The starting design is an antibody Fv modelled against the MsrB domain of peptide methionine sulfoxide reductase MsrA/MsrB from Vibrio cholerae serotype O1. Every structure and outcome described here is computed, not measured.

Target: DEQIRAKLTSLQYKVTQRDGTERPFDNEYWDNKEEGIYVDIVSGEPLFSSTDKYDSKTGWPSFTQPLNSSYIVTKDDNSLFYTRTEVRSRFADSHLGHVFNDGPAPTGLRYCMNSAAMRFIPK

Starting design: VH: QVQLVQSGAEVKKPGASVKVSCKASGYLFTAFLINWVRQAPGQGLEWMGWINSLEGLTDYAQKVQGRVTMTADTSTSTAYMDLRSLRSDDTAVYYCARSDINSTSLYFDVWGQGTTVTVSS VL: DIVMTQTPLSLSVTPGQPASISCKSSQSLLNKYGDNLLYWYLQKPGQPPQLLIYEASYRWSGVPDRFSGSGSGTDFTLKISRVEAEDVGIYYCMQTIQRPFTFGQGTKVEIK

A model of the two together, with the target as the first chain:
Amino acid sequence: DEQIRAKLTSLQYKVTQRDGTERPFDNEYWDNKEEGIYVDIVSGEPLFSSTDKYDSKTGWPSFTQPLNSSYIVTKDDNSLFYTRTEVRSRFADSHLGHVFNDGPAPTGLRYCMNSAAMRFIPK
Amino acid sequence: QVQLVQSGAEVKKPGASVKVSCKASGYLFTAFLINWVRQAPGQGLEWMGWINSLEGLTDYAQKVQGRVTMTADTSTSTAYMDLRSLRSDDTAVYYCARSDINSTSLYFDVWGQGTTVTVSS
Amino acid sequence: DIVMTQTPLSLSVTPGQPASISCKSSQSLLNKYGDNLLYWYLQKPGQPPQLLIYEASYRWSGVPDRFSGSGSGTDFTLKISRVEAEDVGIYYCMQTIQRPFTFGQGTKVEIK
Repeated sequence: DEQIRAKLTSLQYKVTQRDGTERPFDNEYWDNKEEGIYVDIVSGEPLFSSTDKYDSKTGWPSFTQPLNSSYIVTKDDNSLFYTRTEVRSRFADSHLGHVFNDGPAPTGLRYCMNSAAMRFIPK
Repeated sequence: QVQLVQSGAEVKKPGASVKVSCKASGYLFTAFLINWVRQAPGQGLEWMGWINSLEGLTDYAQKVQGRVTMTADTSTSTAYMDLRSLRSDDTAVYYCARSDINSTSLYFDVWGQGTTVTVSS
Repeated sequence: DIVMTQTPLSLSVTPGQPASISCKSSQSLLNKYGDNLLYWYLQKPGQPPQLLIYEASYRWSGVPDRFSGSGSGTDFTLKISRVEAEDVGIYYCMQTIQRPFTFGQGTKVEIK
């Protein structure tokens, strides 16, 4: 925990290690349209591809599916007044964000992610 | 443009019911809660509850529990608030307001124009 | 229920002069992430409320920088550095740390 805290900014630590959420429309990647992949900020494990990114108009980077589901873990999140489905990275166990069932076809899924949990690697 | 447009003013007698609609446009309807807030004449704001349209979940303030039903129709992006057994102290302007489901802070960033409900004998 | 107490309940301000509104809550508004779940709204005459400040200190999009929020825990302040005619209305604080969500009584700001 101390080694992770030393490597991350306060925001990155709050999001990945303390399950925090960034501000909408005020985060690094919400409007990033560049080609590439998004990896876990802690472990570098691959999470999402730009080809699955879309503008959900919510102010967070949004994806229709993970690059490889084996790097993604989901679980119930009851921290607010309603249940959400939390998304975490498998190896780093970083809090990434939440997934919702209101995404576009064909998956129907919206992976609503915190920019601070990821690092973008351009193509 | 993001907006919430509410149904028109209502005049009701005590004991009746009123159903106020709130039609959303310009955004992903299921990504936001719809809160209902009322304001009696010359008074402050009182939160009544919310609906989560994605899952159909509701949460009501205790003061109106048992008399209110909040619903949503995702196919028309419209939320409804049905208040029954009306009393004269239910006279108020009723507002709908959205909150981002993904945020830990439930700010009410967009409000409807308000619906005046008058309850008089 | 969390009681939100605003002071003053009414302000009359010369244009161009500062204004300050206090909001005190009966319980802490800090969540486990260290965020203050405190918001400021302005209700201009004949209009619905509009969001000014969220999480105690962050201005909402399009809100002029003459508005600023501060405070933590139970004591919060909204400041207007130079009041303009368009700032007239009733200011409300609100909390969402626990149900029911509650508002302060409102502070009416007028130009004298």

Binder residues carry H: or L: for the heavy or light chain, target residues have no prefix, and numbering is sequential along each chain. The CDR-H3 loop lies against Trp60, Tyr82, Arg84 and Phe100, while both chains surround Phe81. On the flanks, CDR-H1 meets Asp102 and the light chain reaches Lys14 and Arg23. Each candidate is made from and compared with the template, the best design so far.

With phenylalanine in place of L:Arg99, the first candidate ranks about the same and is set aside. Either side chain rests against Phe81, so the ring offers no evident advantage.

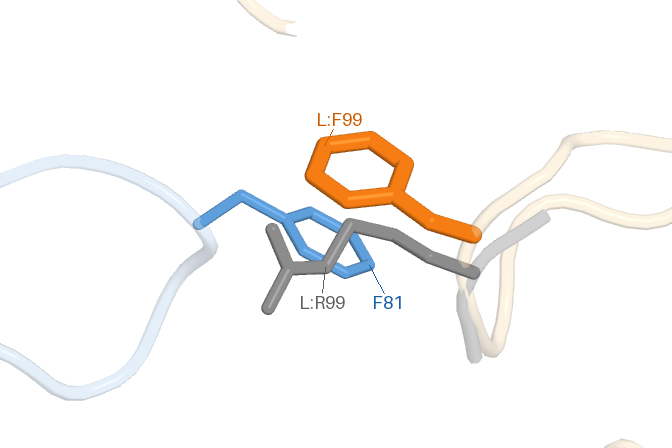
Phenylalanine in place of L:Arg99 beside Phe81, with the old side chain gray, the new one orange and target residues blue. Dashes in these pictures mark polar contacts in a single prediction; the text counts only contacts that most of the models share.

Asparagine in place of H:Leu28 and tyrosine in place of H:Asp100 rank slightly better, giving a new template. H:Asn28 trades leucine's contacts with Asp102 and Arg110 for contact with Thr58 and a hydrogen bond to the Ser56 backbone. H:Tyr100 keeps Trp60 and adds Pro24. Either replacement could be responsible.

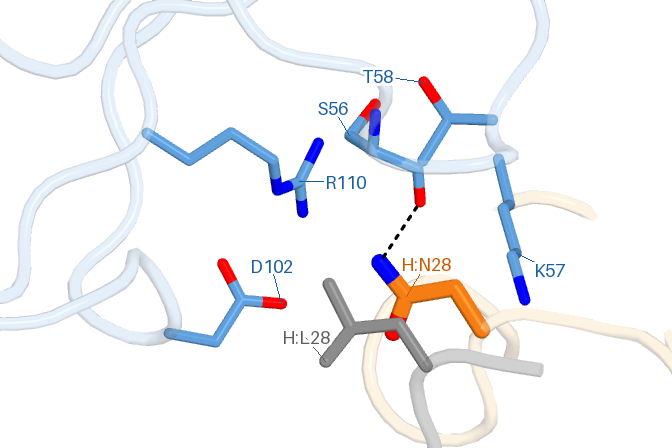
Asparagine in place of H:Leu28, with Ser56, Thr58, Asp102 and Arg110.

A candidate with glycine in place of H:Asn102 and leucine in place of L:Arg99 ranks far worse. Glycine keeps the backbone hydrogen bond to Arg84 but forfeits side-chain bonds to Arg84 and His98 and packing against Trp60 and Phe100. Leucine still meets Phe81, making the missing asparagine the likelier cause.

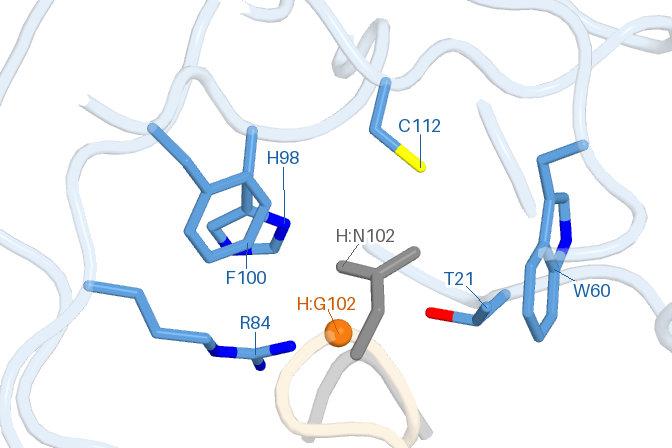
Glycine in place of H:Asn102, among Trp60, Arg84, His98 and Phe100.

Phenylalanine in place of H:Tyr100, with glutamine in place of L:Asp35, leaves the ranking essentially level and the template unchanged. The ring keeps Pro24 and Trp60 and adds Phe25, while glutamine gives up the salt bridge to Lys14. Both hydroxyl and bridge may be dispensable, or opposing effects may cancel.

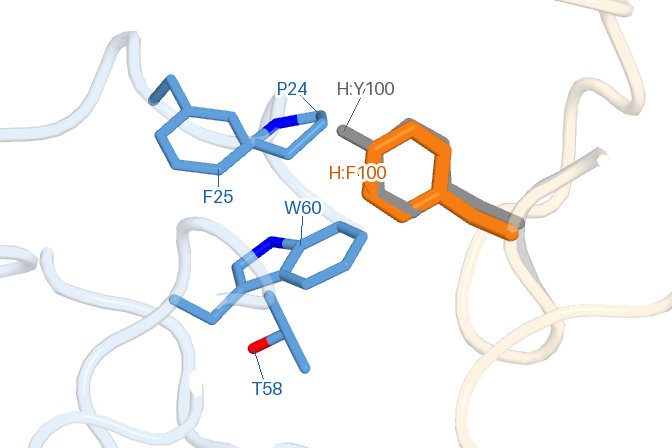
Phenylalanine in place of H:Tyr100, near Pro24, Phe25 and Trp60.

Lysine in place of H:Leu57 and leucine in place of L:Arg99 together rank better, and both enter the template. Lysine grazes Phe81 and Tyr82 from a position that had no stable contact. L:Leu99 meets Phe81 as arginine did, and H:Trp50 gains contact there. A nonpolar neighbor plausibly suits that ring, although neither replacement is tested alone.

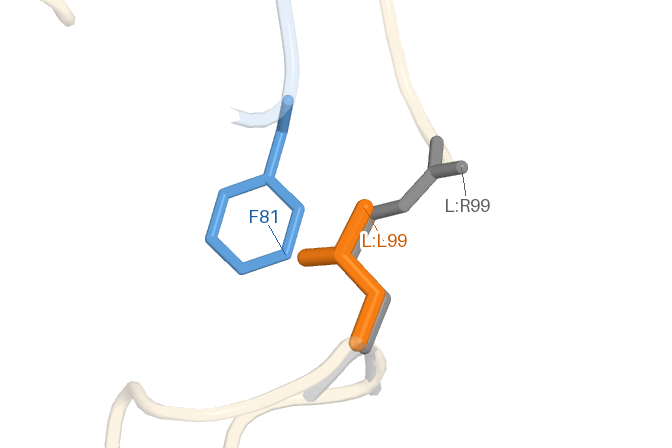
Leucine in place of L:Arg99, beside Phe81.

With tyrosine in place of H:Asn102, the candidate ranks far worse. Asparagine fits among Trp60, Phe100 and Cys112 while bonding to Arg84 and His98. Tyrosine may be too bulky here, but the prediction gives no reliable placement from which to judge.

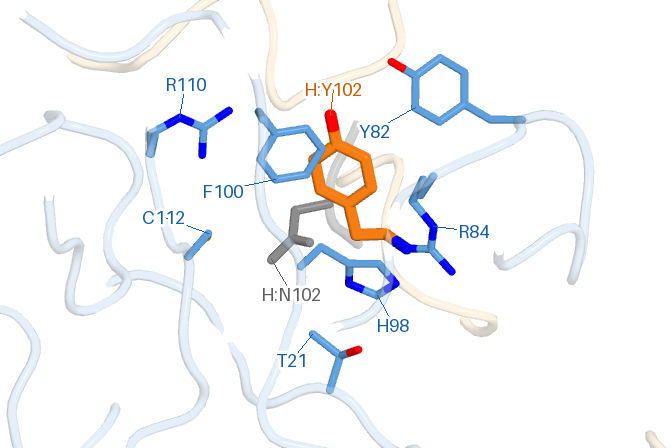
Tyrosine in place of H:Asn102, with Arg84, His98, Phe100 and Cys112.

Combining tyrosine in place of H:Lys57 with valine in place of H:Thr104 ranks worse. Tyrosine settles against Tyr82, which lysine only brushed, and valine retains Leu80. However, H:Ile101 loses Phe100, and H:Asn102 loses Cys112 and its backbone bond to Arg84, suggesting a disturbed CDR-H3.

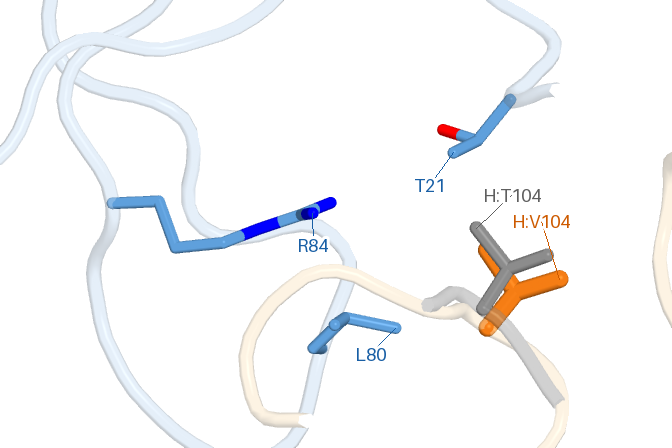
Valine in place of H:Thr104, near Thr21, Leu80 and Arg84.

Phenylalanine in place of both H:Leu33 and H:Trp50 ranks worse. The original pair presses against Phe81 and Tyr82, whereas the new rings only skim this patch, and H:Ile101 loses its hold on Tyr82 and Phe100. Shape appears to matter beyond hydrophobicity alone.

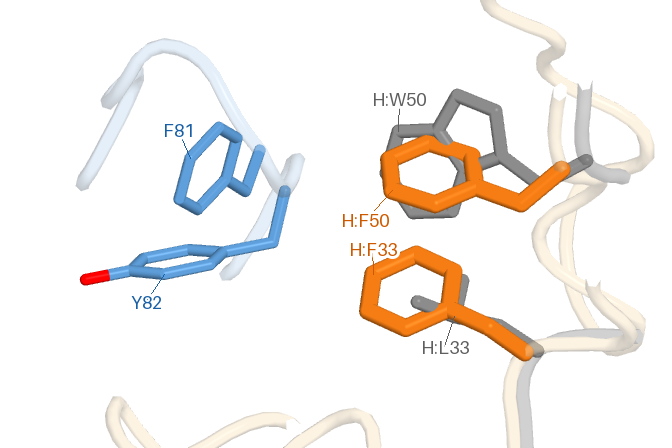
Phenylalanines in place of H:Trp50 and H:Leu33, with Phe81 and Tyr82.

The candidate carrying serine in place of H:Tyr100 ranks far worse. Serine still touches Trp60 but not Pro24, and the bond from H:Asn102 to His98 disappears. New contacts elsewhere in the loop apparently cannot substitute for a ring spanning proline and tryptophan.

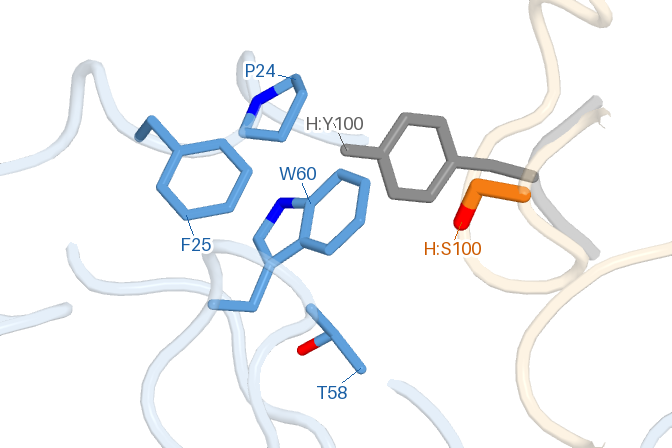
Serine in place of H:Tyr100, near Pro24, Phe25 and Trp60.

Aspartate in place of H:Tyr100, a return to the starting residue, also ranks far worse. Again Trp60 is kept and Pro24 lost. Because H:Asn28 remains, this candidate isolates the value of tyrosine in the current template.

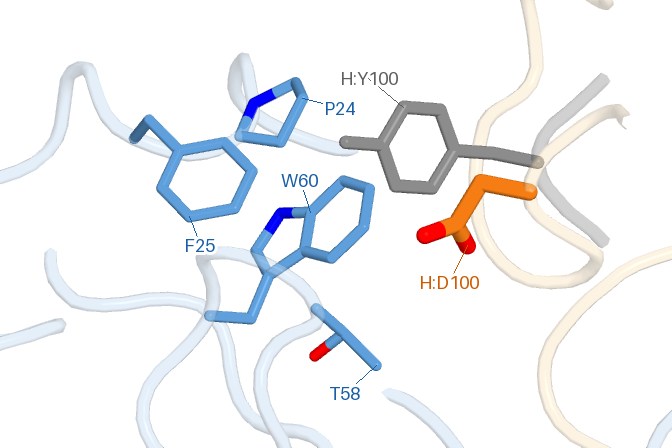
Aspartate in place of H:Tyr100, near Pro24, Phe25 and Trp60.

When aspartate in place of H:Tyr100 is joined by histidine in place of L:Tyr33, the result ranks far worse. Histidine keeps contact with Asp19 but loses Gly20, and hydrogen bonding shifts from the Asp19 backbone to Arg18. Aspartate again misses Pro24 and could account for the decline alone, leaving histidine's effect unclear.

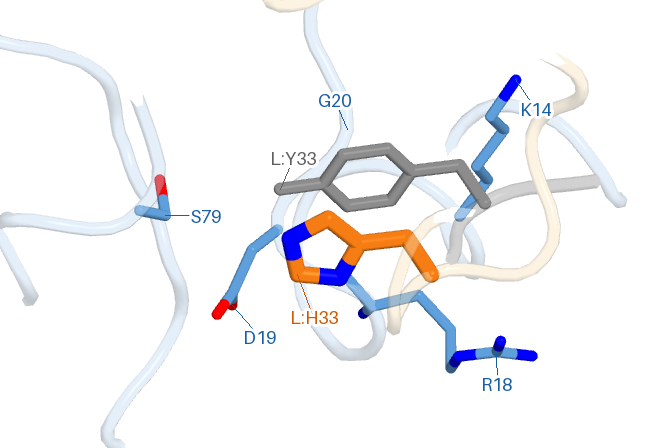
Histidine in place of L:Tyr33, with Arg18, Asp19 and Gly20.

Tyrosine in place of H:Thr30 and glutamate in place of L:Tyr58 rank worse. Tyrosine touches Asp102 without threonine's hydrogen bond, and H:Asn102 loses its backbone bond to Arg84. Glutamate adds a salt bridge to the existing Arg23 contact, seemingly too little to compensate.

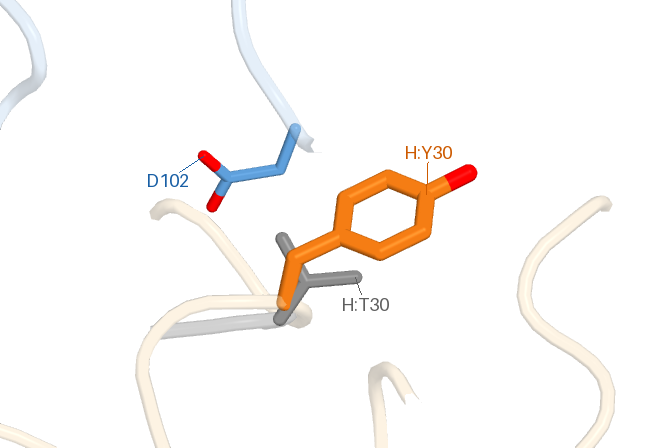
Tyrosine in place of H:Thr30, beside Asp102.

With isoleucine in place of H:Leu106, the design ranks worse. Both isomers contact Phe81, but H:Thr104 moves from Leu80 to Thr21, and L:Glu55 loses its salt bridge to Arg23. Branching nearer the backbone may shift the loop and its neighbors.

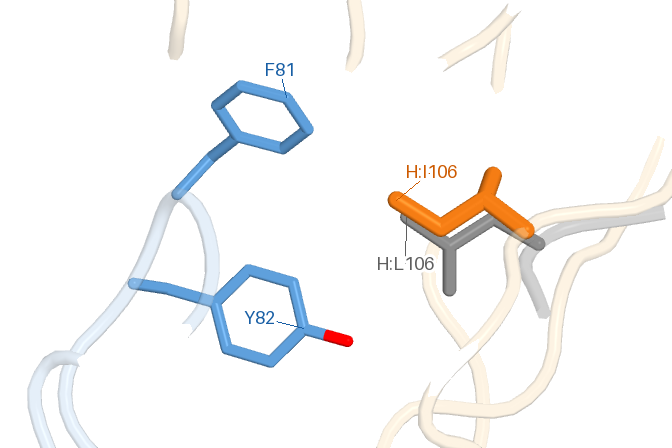
Isoleucine in place of H:Leu106, with Phe81 and Tyr82.

Aspartate in place of the framework residue L:Tyr54 ranks better and joins the template. Tyrosine's packing and hydrogen bond with Arg23 become a salt bridge, alongside that of L:Glu55. With no other contact changing, charge complementarity is the likely explanation.

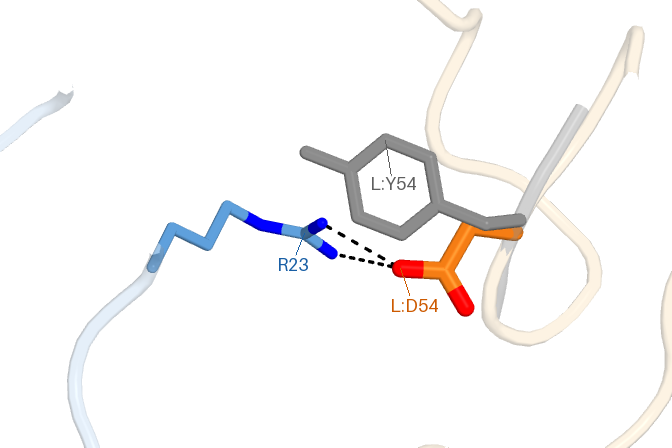
Aspartate in place of L:Tyr54, beside Arg23.

Putting tryptophan in place of L:Glu55 ranks far worse. The indole lies against Arg23 but cannot form the salt bridge. H:Tyr100 also loses Pro24 and H:Asn102 loses Trp60, so added bulk may compound the loss of charge.

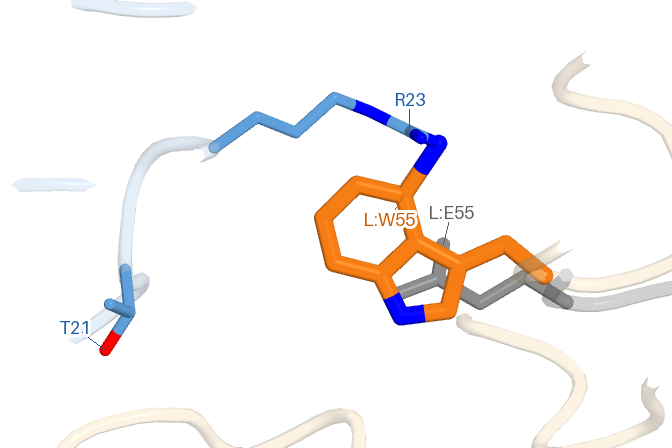
Tryptophan in place of L:Glu55, with Thr21 and Arg23.

Leucine in place of H:Thr104 ranks about level and is not retained. Threonine only brushes Thr21, Leu80 and Arg84 in this template, whereas leucine sits against Leu80. The closer contact brings no evident benefit.

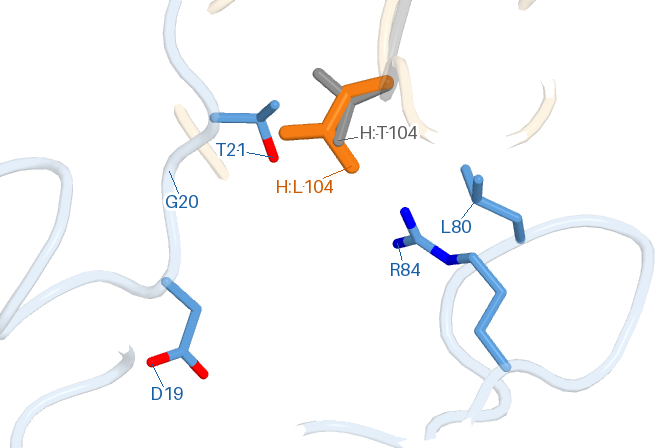
Leucine in place of H:Thr104, near Thr21, Leu80 and Arg84.

A candidate with tyrosine in place of H:Ala31 and glutamate in place of L:Thr96 ranks far worse. Where alanine made only glancing contact, tyrosine lies against Ser56, Thr58, Asp102 and Arg110 and hydrogen-bonds to the target's Tyr54. Meanwhile H:Asn28 and H:Thr30 lose their hydrogen bonds. Glutamate, like threonine, scarcely reaches Phe81, but brings charge near a nonpolar patch. Either replacement could explain the decline.

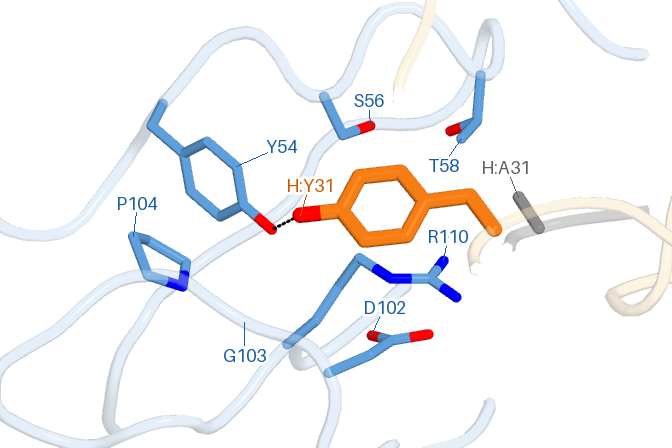
Tyrosine in place of H:Ala31, with the target's Tyr54, Ser56, Thr58, Asp102 and Arg110.

The best design overall carries H:Asn28, H:Lys57, H:Tyr100, L:Asp54 and L:Leu99. It ranks far better than the starting design, and its interface is predicted with confidence.

Final design: VH: QVQLVQSGAEVKKPGASVKVSCKASGYNFTAFLINWVRQAPGQGLEWMGWINSLEGKTDYAQKVQGRVTMTADTSTSTAYMDLRSLRSDDTAVYYCARSYINSTSLYFDVWGQGTTVTVSS VL: DIVMTQTPLSLSVTPGQPASISCKSSQSLLNKYGDNLLYWYLQKPGQPPQLLIDEASYRWSGVPDRFSGSGSGTDFTLKISRVEAEDVGIYYCMQTIQLPFTFGQGTKVEIK

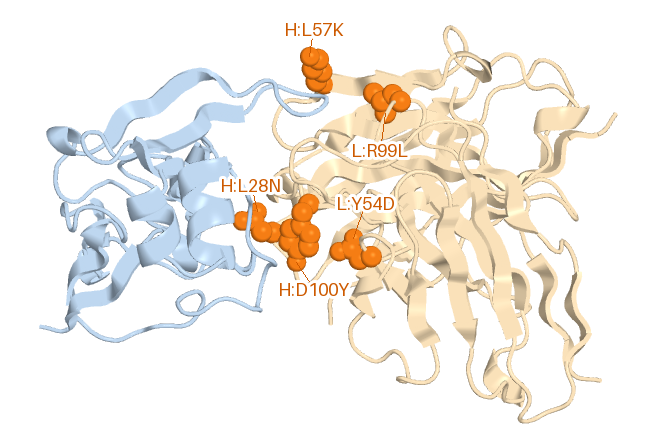
The final complex, with the target pale blue, the binder pale orange and side chains that differ from the start as orange spheres.

Against this target, the predictions favor a CDR-H3 with an aromatic ring at H:100 spanning Pro24 and Trp60, H:Ile101 against Tyr82 and Phe100, and a compact asparagine at H:102 bonding to Arg84 and His98. Around Phe81 and Tyr82 they favor the nonpolar surface of H:Leu33, H:Trp50, H:Leu106 and L:Phe101, with L:Leu99 and H:Lys57 supported only as a pair. Arg23 is best met by acidic side chains at L:54 and L:55, while small polar residues at H:28 and H:30 supply hydrogen bonds to Ser56 and Asp102.

The predictions disfavor small polar residues at H:100, glycine or a large ring at H:102, bulk in place of charge at L:55, and reshaping H:Leu106 or the H:Leu33 and H:Trp50 pair. Large rings at H:30 and H:31 also look unpromising, though neither is tested alone. Added contact appears to be worth little when it displaces the hydrogen bonds and packing already in place.